The target is the flagellar protein FliT from Litoreibacter ponti: MGSLLRVLKEIRWRLDRMDWERISEHCTDAQAIVATLQSSSSVEISEEGSKALAGMATQMAWLSKLSDKALHEDGPIDQVKVKNMLNRNTLKATALQVELKEKALNA

The starting binder is a nanobody, numbered sequentially along its chain: EVKLVESGGGLVQPGGSLRLSCAASGSTIIDFIIGWYRQTPGKQRDLVADIGLLGRTNYGDSVKGRFTISRDNTKNTVYLQMNSLKPEDTAVYYCYGYTEDDNEYWGQGTQVTVSS

In silico complex, binder last:
């Protein structure tokens, strides 16, 4: 869980620098981390948490495709829209971290 | 207070090698995007190499295959191994760090000169 928050923060930092190659790489990292969290057998994730993970995976895949297009200079990228999406995913990841910490304490 | 202190610069002949060090204090380098930029007179600072929060290394195109960035978490230090140095590598090299608290830190710089 800590790794997901760190990768989202790095993507945001790379976005401010328009480093689309690093953004694409870290979107792949984020998808792998989400897949690991979805397949974990040690902690039961709520329905809300599962929806958040699935949404994050979809949005990271979308950002990866967008980043690959930006490398070819194929038109303007709405950085405000991407930054807002990253901020919302950071909030969702933070809420999930709280849920997982609470469940670990009860286990 | 976070501080970044570079060392290891100097004069070297073309084809030679240097190793730069950047010692961090005031925070652990695991929590940084940390690396090296360089600047020649009259030009903007260019990325040389960095290590991201998940440990991925990244290199500028002109140094790929010749330079290697690494870190030693027990010494809280990041290194830049520079091999096959060329006159165009002559620059002031700056250590750069960005923390999770959205703070940026720069070292004072170390001169690298590649000349016969």
């Amino acid at each position: 869980m800590g790794s997901l928050l760190r990768v989202l923060k790095e993507i945001r930092w790379r976005l401010d620098r328009m480093d689309w190659e690093r953004i694409s790489e870290h979107c792949t990292d984020a998808q792998a981390i989400v897949a690991t969290l979805q397949s974990s057998s040690s902690v039961e994730i709520s329905e809300e948490g599962s929806k958040a993970l699935a949404g994050m995976a979809t949005q990271m895949a979308w950002l990866s495709k967008l980043s690959d297009k930006a490398l070819h200079e194929d038109g303007p990228i709405d950085q405000v829209k991407v930054k807002n999406m990253l901020n919302r995913n950071t909030l969702k990841a933070t809420a999930l971290q709280v849920e997982l910490k609470e469940k670990a304490l009860n286990a | 207070e976070v501080k970044l202190v570079e060392s290891g610069g100097g004069l070297v002949q073309p084809g030679g090698s240097l190793r730069l060090s950047c010692a961090a204090s005031g925070s652990t380098i695991i929590d940084f995007i940390i690396g090296w930029y360089r600047q020649t007179p009259g030009k903007q600072r260019d990325l040389v190499a960095d290590i991201g929060l998940l440990g991925r290394t990244n290199y500028g195109d002109s140094v790929k295959g010749r330079f290697t960035i690494s870190r030693d978490n027990t010494k809280n230090t990041v290194y830049l191994q520079m091999n096959s140095l060329k006159p165009e590598d002559t620059a002031v090299y700056y250590c750069y760090g960005y923390t999770e608290d959205d703070n940026e830190y720069w070292g004072q710089g170390t001169q690298v000169t590649v000349s016969s």

Nothing here is measured in a lab: every structure and every outcome is a computed prediction.

## Step 1: G52D and T99D

Q: The binder's G52, in CDR2, only grazes target E10 and R14, and its T99, in CDR3, grazes target K9. What happens when both become aspartate?

A: Predicted binding is greatly reduced, with no reliable pose, and the starting design remains the current lead. Aspartate may crowd the space glycine leaves or repel target E10, but the paired edits cannot be judged separately.

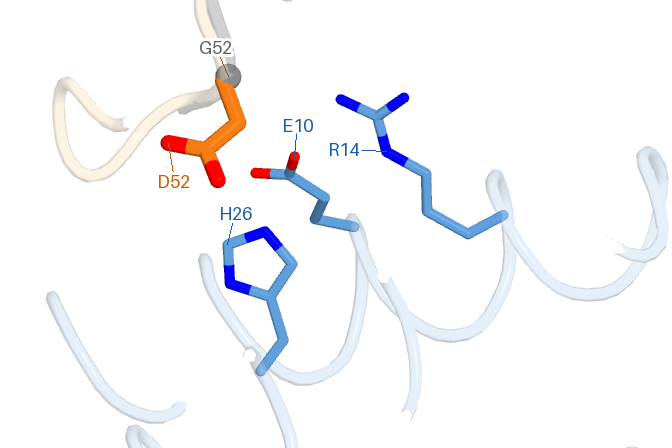
G52D is overlaid on the earlier pose near target E10, R14 and H26, with the old side chain gray, the new one orange and target residues blue. Dashes in these pictures mark polar contacts in a single prediction; the text goes by what most predictions agree on, which may be fewer bonds.

## Step 2: L54F and N58K

Q: In CDR2, L54 rests against target S3, V7 and D29, and N58 against target R22. How do phenylalanine and lysine fare there?

A: Predicted binding is improved, and both edits enter the current lead. F54 contacts target V7, D29 and I33. K58 forms a salt bridge with target D19 while staying against the like-charged R22. Elsewhere, L53 gains contact with target V7 and R56 with target E25, while Y96 loses a hydrogen bond to target R17. The larger nonpolar surface, the new charge pair or both could be responsible.

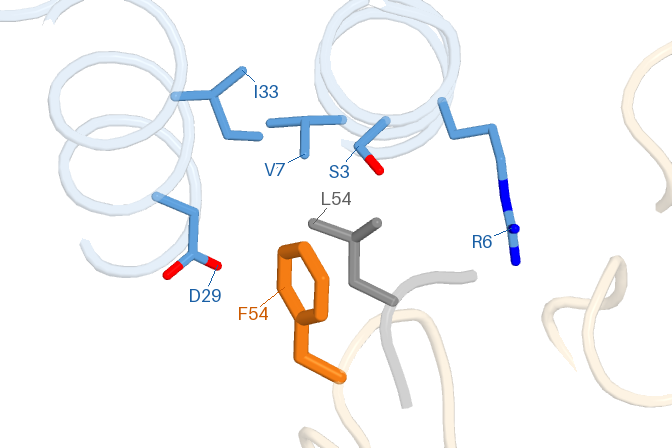
L54F is shown with target S3, R6, V7, D29 and I33.

## Step 3: I33L

Q: The binder's I33, in CDR1, lies against target E10 and W13. Does swapping it for its isomer, leucine, matter?

A: It does: predicted binding is reduced, and I33 stays. Leucine touches the same residues, so the contacts do not explain the loss. Isoleucine branches closer to the backbone, and that shape may fit better here.

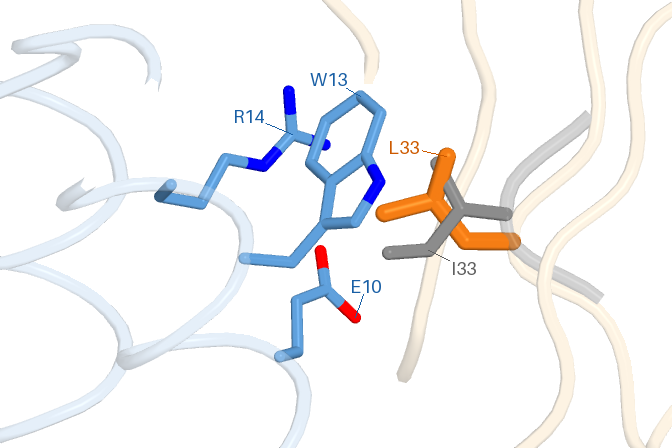
I33L is shown with target E10, W13 and R14.

## Step 4: K58W

Q: K58 pairs with target D19 and lies beside target R22. What does tryptophan do in its place?

A: This edit leaves predicted binding sharply reduced, without a dependable pose, so K58 is kept. Tryptophan cannot make the salt bridge, and its rigid rings probably fit poorly where a flexible chain lay.

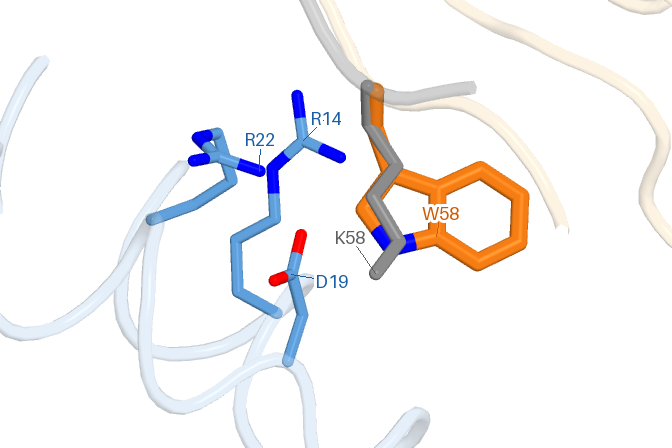
K58W is shown with target R14, D19 and R22.

## Step 5: I33N and E104Y

Q: The binder's I33 contacts target E10 and W13, and E104, in CDR3, forms a salt bridge with target R17. What follows from asparagine and tyrosine at these positions?

A: Predicted binding is heavily reduced, no trustworthy pose emerges, and the current lead stands. A polar amide replaces a nonpolar partner for target W13 just as a charge pair disappears. Either loss could be enough.

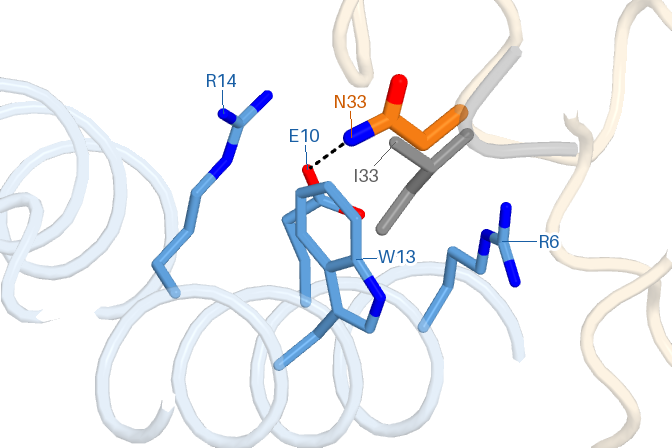
I33N is shown with target R6, E10, W13 and R14.

## Step 6: K58S and Y96M

Q: K58 bridges to target D19 and touches target R22, while Y96, in CDR3, both leans on target W13 and hydrogen-bonds to it. How do serine and methionine compare?

A: The pair is dropped because predicted binding is reduced. S58 makes only a hydrogen bond to target D19, and M96 touches target W13 without one. Contacts also shift around L53, F54 and Y98. Both new residues seem to offer a weaker version of the old interaction.

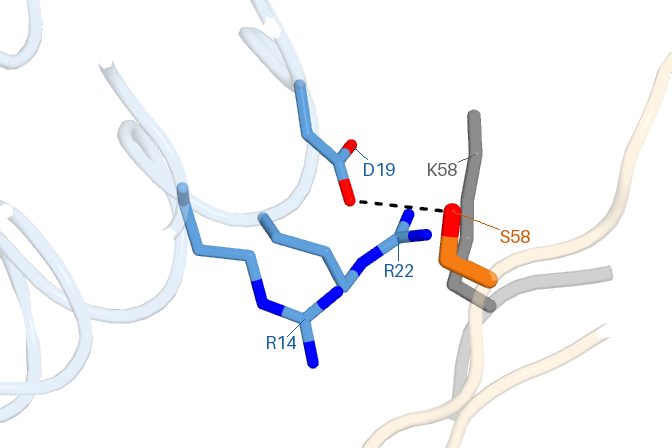
K58S is shown with target R14, D19 and R22.

## Step 7: F54L and R56N

Q: F54 touches target V7, D29 and I33. R56, also in CDR2, lies along target E25 and H26 and forms salt bridges with E25 and D29. What if they become leucine and asparagine?

A: Predicted binding is reduced by a wide margin, with no convincing pose, and neither edit is kept. Leucine at 54 allowed a pose in the starting design, so suspicion falls on R56N, which removes the charge facing two target acids. That edit is not tested alone, however.

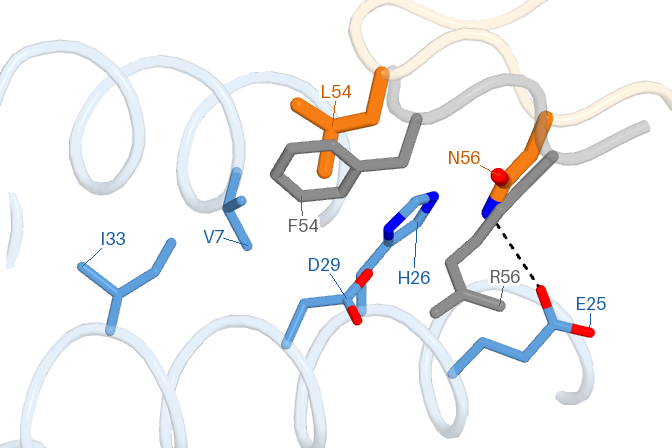
F54L and R56N are shown with target V7, E25, H26, D29 and I33.

## Step 8: L53Y

Q: L53, in CDR2, contacts target R6 and V7 and makes a backbone hydrogen bond with target E10. What does tyrosine change?

A: With this single edit, predicted binding is improved, and Y53 joins the current lead. It keeps the hydrogen bond and now lies against target R6 and E10. F54 gains target S3 and R6 while leaving D29, and D50 gains target W13. A flat ring probably suits the long side chains of arginine and glutamate, whose carbon stems offer nonpolar surface despite their charged tips.

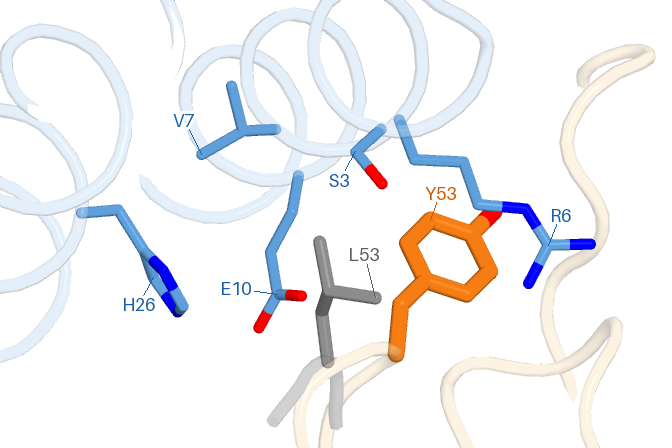
L53Y is shown with target S3, R6, V7, E10 and H26.

## Step 9: Y53N and R56T

Q: Y53 covers target R6 and E10, and R56 touches target E25 and H26 while pairing with D29. What comes of asparagine and threonine, both small and polar?

A: Predicted binding is strongly reduced and the pose becomes uncertain, so Y53 and R56 remain. The short side chains likely cannot replace the ring's surface or the arginine's reach and charge, though the share of each is unknown.

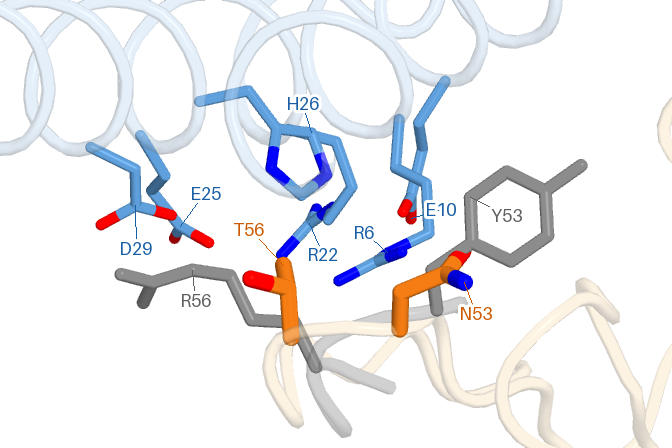
R56T and Y53N are shown with target R6, E10, R22, E25, H26 and D29.

## Step 10: I30E

Q: I30, in CDR1, makes a backbone hydrogen bond with target R6. What effect does glutamate have?

A: Predicted binding is essentially unchanged, and the current lead keeps I30. E30 makes the same hydrogen bond and adds no salt bridge. A backbone contact can survive a very different side chain, and an added charge presumably helps only if it reaches a partner.

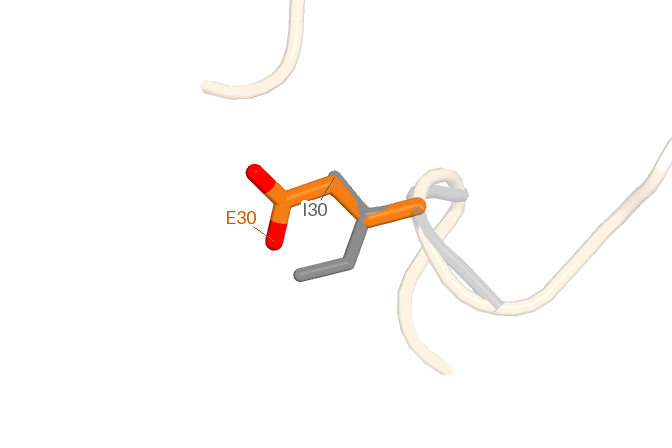
I30E is shown with no target residue close enough to draw.

## Step 11: I33D and R56D

Q: The binder's I33 sits against target E10 and W13, and R56 against target E25, H26 and D29. How does the design respond to aspartate at both?

A: Predicted binding is drastically reduced, no reliable pose is found, and both edits are discarded. Each would put a negative charge near a target acid, making repulsion a plausible cause. Although target arginines abound at this interface, the local partners appear to decide which charge fits.

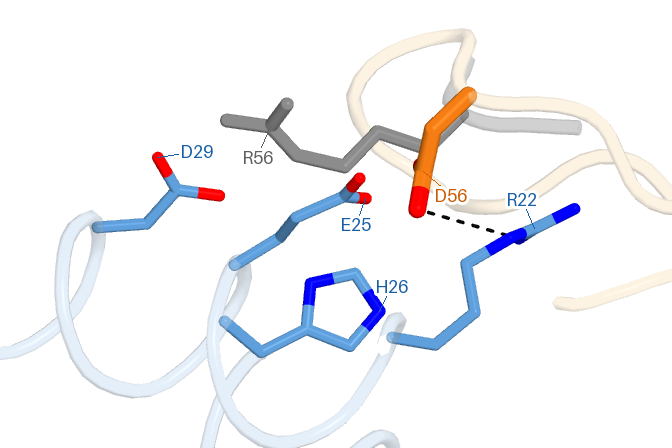
R56D is shown with target R22, E25, H26 and D29.

## Step 12: D50F and Y98V

Q: D50, in CDR2, forms a salt bridge with target R14 and touches target W13. Y98, in CDR3, also rests on W13. What do phenylalanine and valine do?

A: They leave predicted binding greatly reduced, with no credible pose, and the current lead holds. D50F trades a charge pair for bulk, while Y98V removes a ring from beside the tryptophan. Either may disrupt this patch.

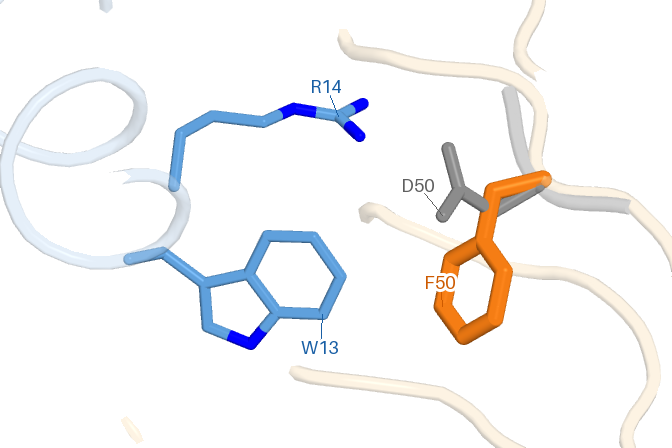
D50F is overlaid on the earlier pose near target W13 and R14.

## Step 13: I30P and Y98F

Q: I30 hydrogen-bonds through the backbone with target R6, and Y98 lies against target W13. What is the result of proline and phenylalanine?

A: Predicted binding is steeply reduced, the pose is no longer dependable, and neither edit carries forward. Since position 30 accepts glutamate, proline's restriction of the backbone is a reasonable suspect. A role for the lost hydroxyl of Y98 cannot be excluded.

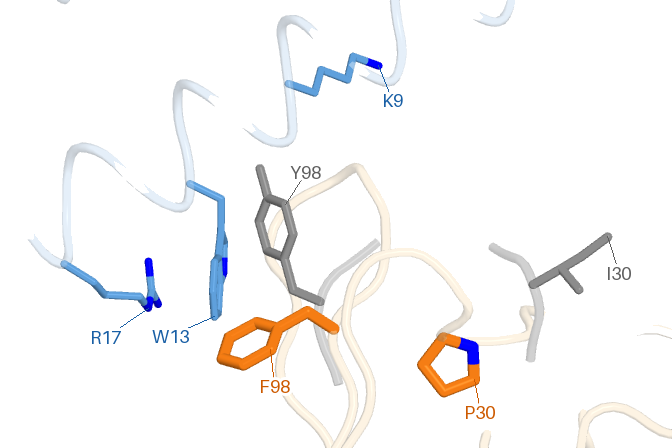
Y98F and I30P are shown with target K9, W13 and R17.

## Step 14: T99L and E100L

Q: In CDR3, T99 has no steady contact with the target, while E100 lies against target R6 and forms a salt bridge with it. What happens with leucine at both?

A: Predicted binding is improved, and both leucines enter the current lead. L100 rests on target R6 and makes a backbone hydrogen bond with target K9, while L99 still has no steady contact. Nonpolar packing may serve as well as a charge pair here, especially as D31 also pairs with target R6. L99 could instead be helping by shaping the loop.

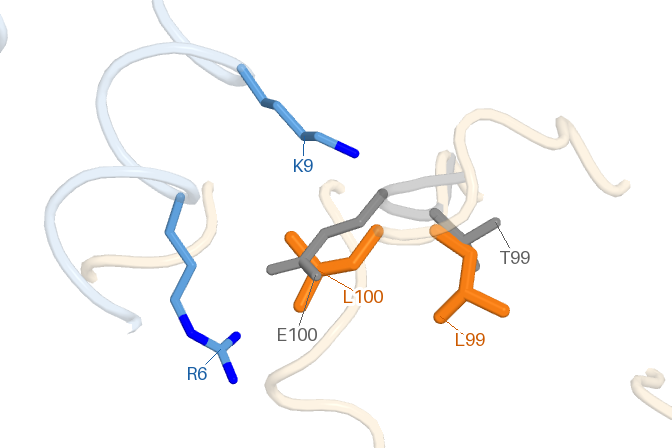
E100L and T99L are shown with target R6 and K9.

## Step 15: Y98L and E104Q

Q: Y98 contacts target W13, and E104 pairs with target R17. How do leucine and the neutral glutamine fare?

A: Predicted binding is sharply reduced, so Y98 and E104 stay. L98 still touches target W13, but Q104 has no steady contact, and Y96 loses its hydrogen bonds to target W13 and R17. Gains elsewhere, including a salt bridge from R56 to target E25, do not compensate. The residues around target W13 and R17 seem to support one another.

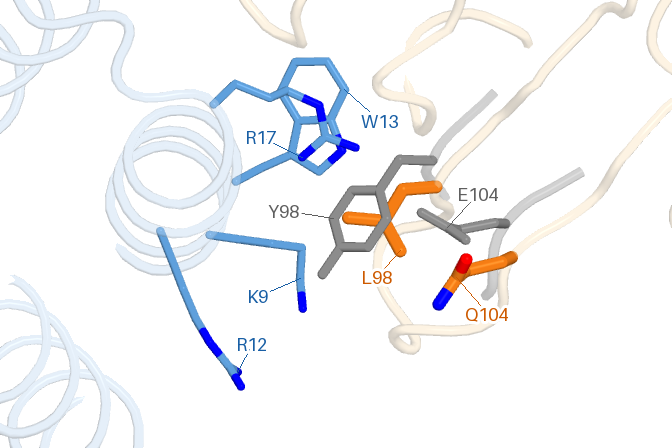
Y98L and E104Q are shown with target K9, R12, W13 and R17.

## Step 16: Y53K and L100F

Q: Y53 lies against target R6 and E10, while L100 touches R6 and has a backbone hydrogen bond with target K9. What do lysine and phenylalanine bring?

A: The variant is set aside, with predicted binding heavily reduced. F100 spreads over target R6, K9 and E10, but K53 places a positive charge close to R6. I30 loses its hydrogen bond to target R6, and D50 and F54 lose contact with target W13 and S3, respectively. Repulsion or crowding around R6 could explain the drop.

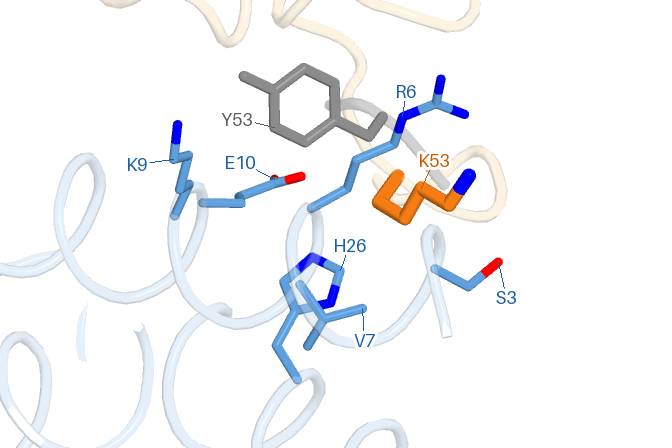
Y53K is shown with target S3, R6, V7, K9, E10 and H26.

## Step 17: F54Y and Y96E

Q: F54 touches target S3, R6, V7 and H26. Y96 leans on target W13 and hydrogen-bonds to W13 and R17. What follows from tyrosine at 54 and glutamate at 96?

A: Predicted binding is reduced, and the current lead stays. Y54 adds hydrogen bonds to target S3 but leaves H26, and R56 gains a salt bridge with target E25. E96 only brushes target W13 and R17. Losing the ring at 96 is the likelier cost, though F54Y is not judged alone.

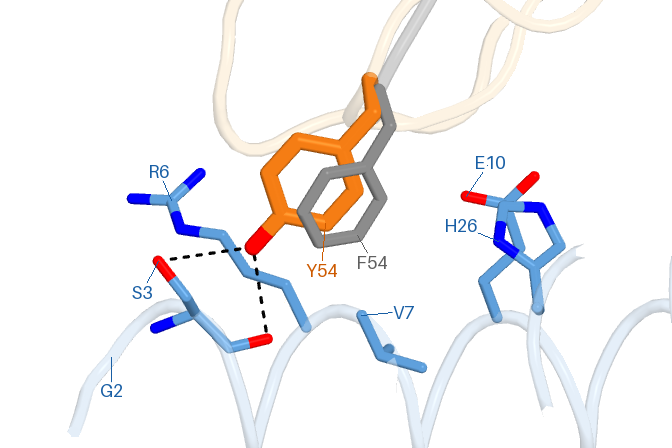
F54Y is shown with target G2, S3, R6, V7, E10 and H26.

## Step 18: Y53F and D102G

Q: Y53 contacts target R6 and E10, and D102, in CDR3, forms salt bridges with target K9 and R12. What if they become phenylalanine and glycine?

A: Predicted binding is about unchanged, so the current lead is retained. F53 reproduces the tyrosine's contacts, while G102 has no steady ones. Unless the edits offset each other, the ring at 53 matters more than its hydroxyl, and the salt bridges of D102 contribute little.

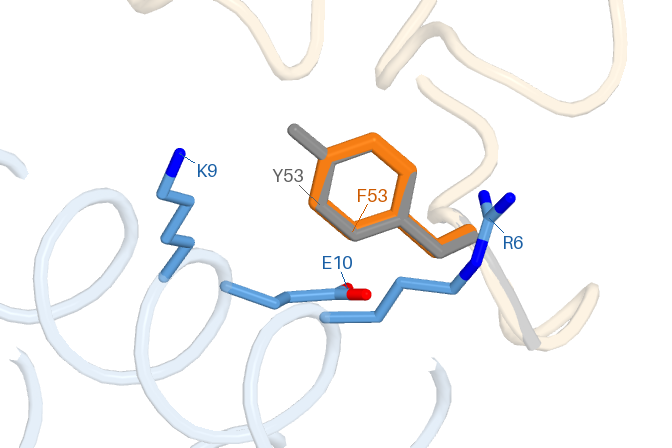
Y53F is shown with target R6, K9 and E10.

## Step 19: D50Y and Y96R

Q: D50 pairs with target R14 and touches target W13, while Y96 hydrogen-bonds to target W13 and R17. How do tyrosine at 50 and arginine at 96 perform?

A: Predicted binding is greatly reduced, no convincing pose remains, and neither edit is adopted. D50Y removes the acid facing target R14, and Y96R would bring a positive charge near target R17. Both plausibly clash with this basic patch.

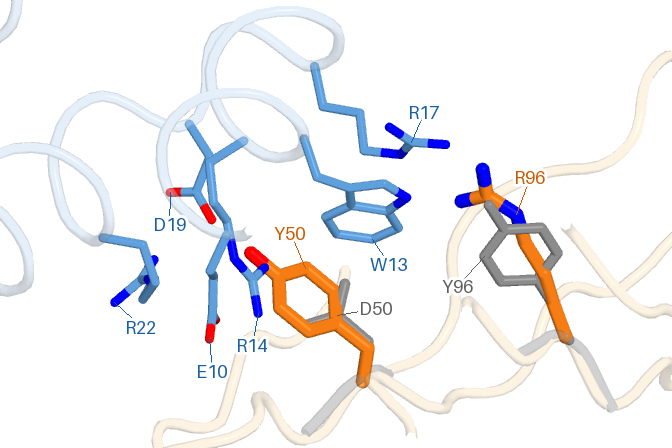
Y96R and D50Y are overlaid on the earlier pose near target E10, W13, R14, R17, D19 and R22.

## The final design and what the target wants

The best design comes from step 14 and carries L53Y, L54F, N58K, T99L and E100L: EVKLVESGGGLVQPGGSLRLSCAASGSTIIDFIIGWYRQTPGKQRDLVADIGYFGRTKYGDSVKGRFTISRDNTKNTVYLQMNSLKPEDTAVYYCYGYLLDDNEYWGQGTQVTVSS

Its predicted binding is greatly improved over the start, although the modelled interface is only moderately confident.

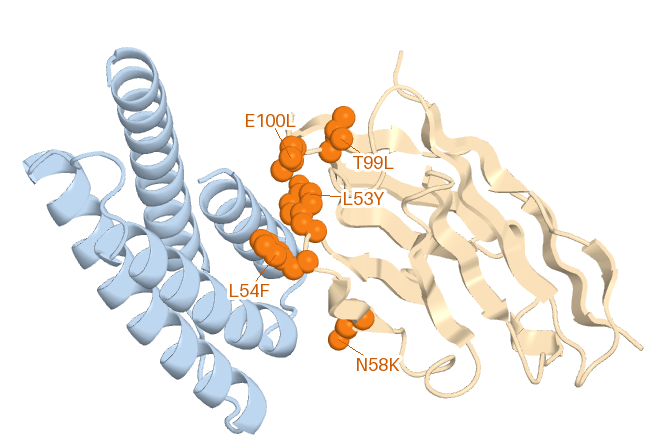
The final complex shows the target in pale blue and the binder in pale orange, with side chains that differ from the start as orange spheres.

On the helical target surface from S3 to E10, the predictions favor aromatic and nonpolar side chains: tyrosine or probably phenylalanine at binder position 53, phenylalanine at 54, and leucine at 100, paired with L99. D31 supplies a salt bridge to target R6 but is never varied. Around target W13, the predictions favor isoleucine at 33, where even leucine does less well, and tyrosines at 96 and 98.

The favored charges match their local partners: binder D50 with target R14, E104 with R17, R56 with D29, and K58 with D19. Much of this evidence comes from paired edits, so individual contributions remain uncertain. Position 102 looks more forgiving, as does 30, though perhaps not of proline.

The predictions argue against acids at binder positions 33 and 56, positive charges at 53 and 96, bulky rings at 50 and 58, and short polar replacements at 33, 53 and 56. They also caution against giving up the glycine at 52 for aspartate, an edit seen only alongside T99D.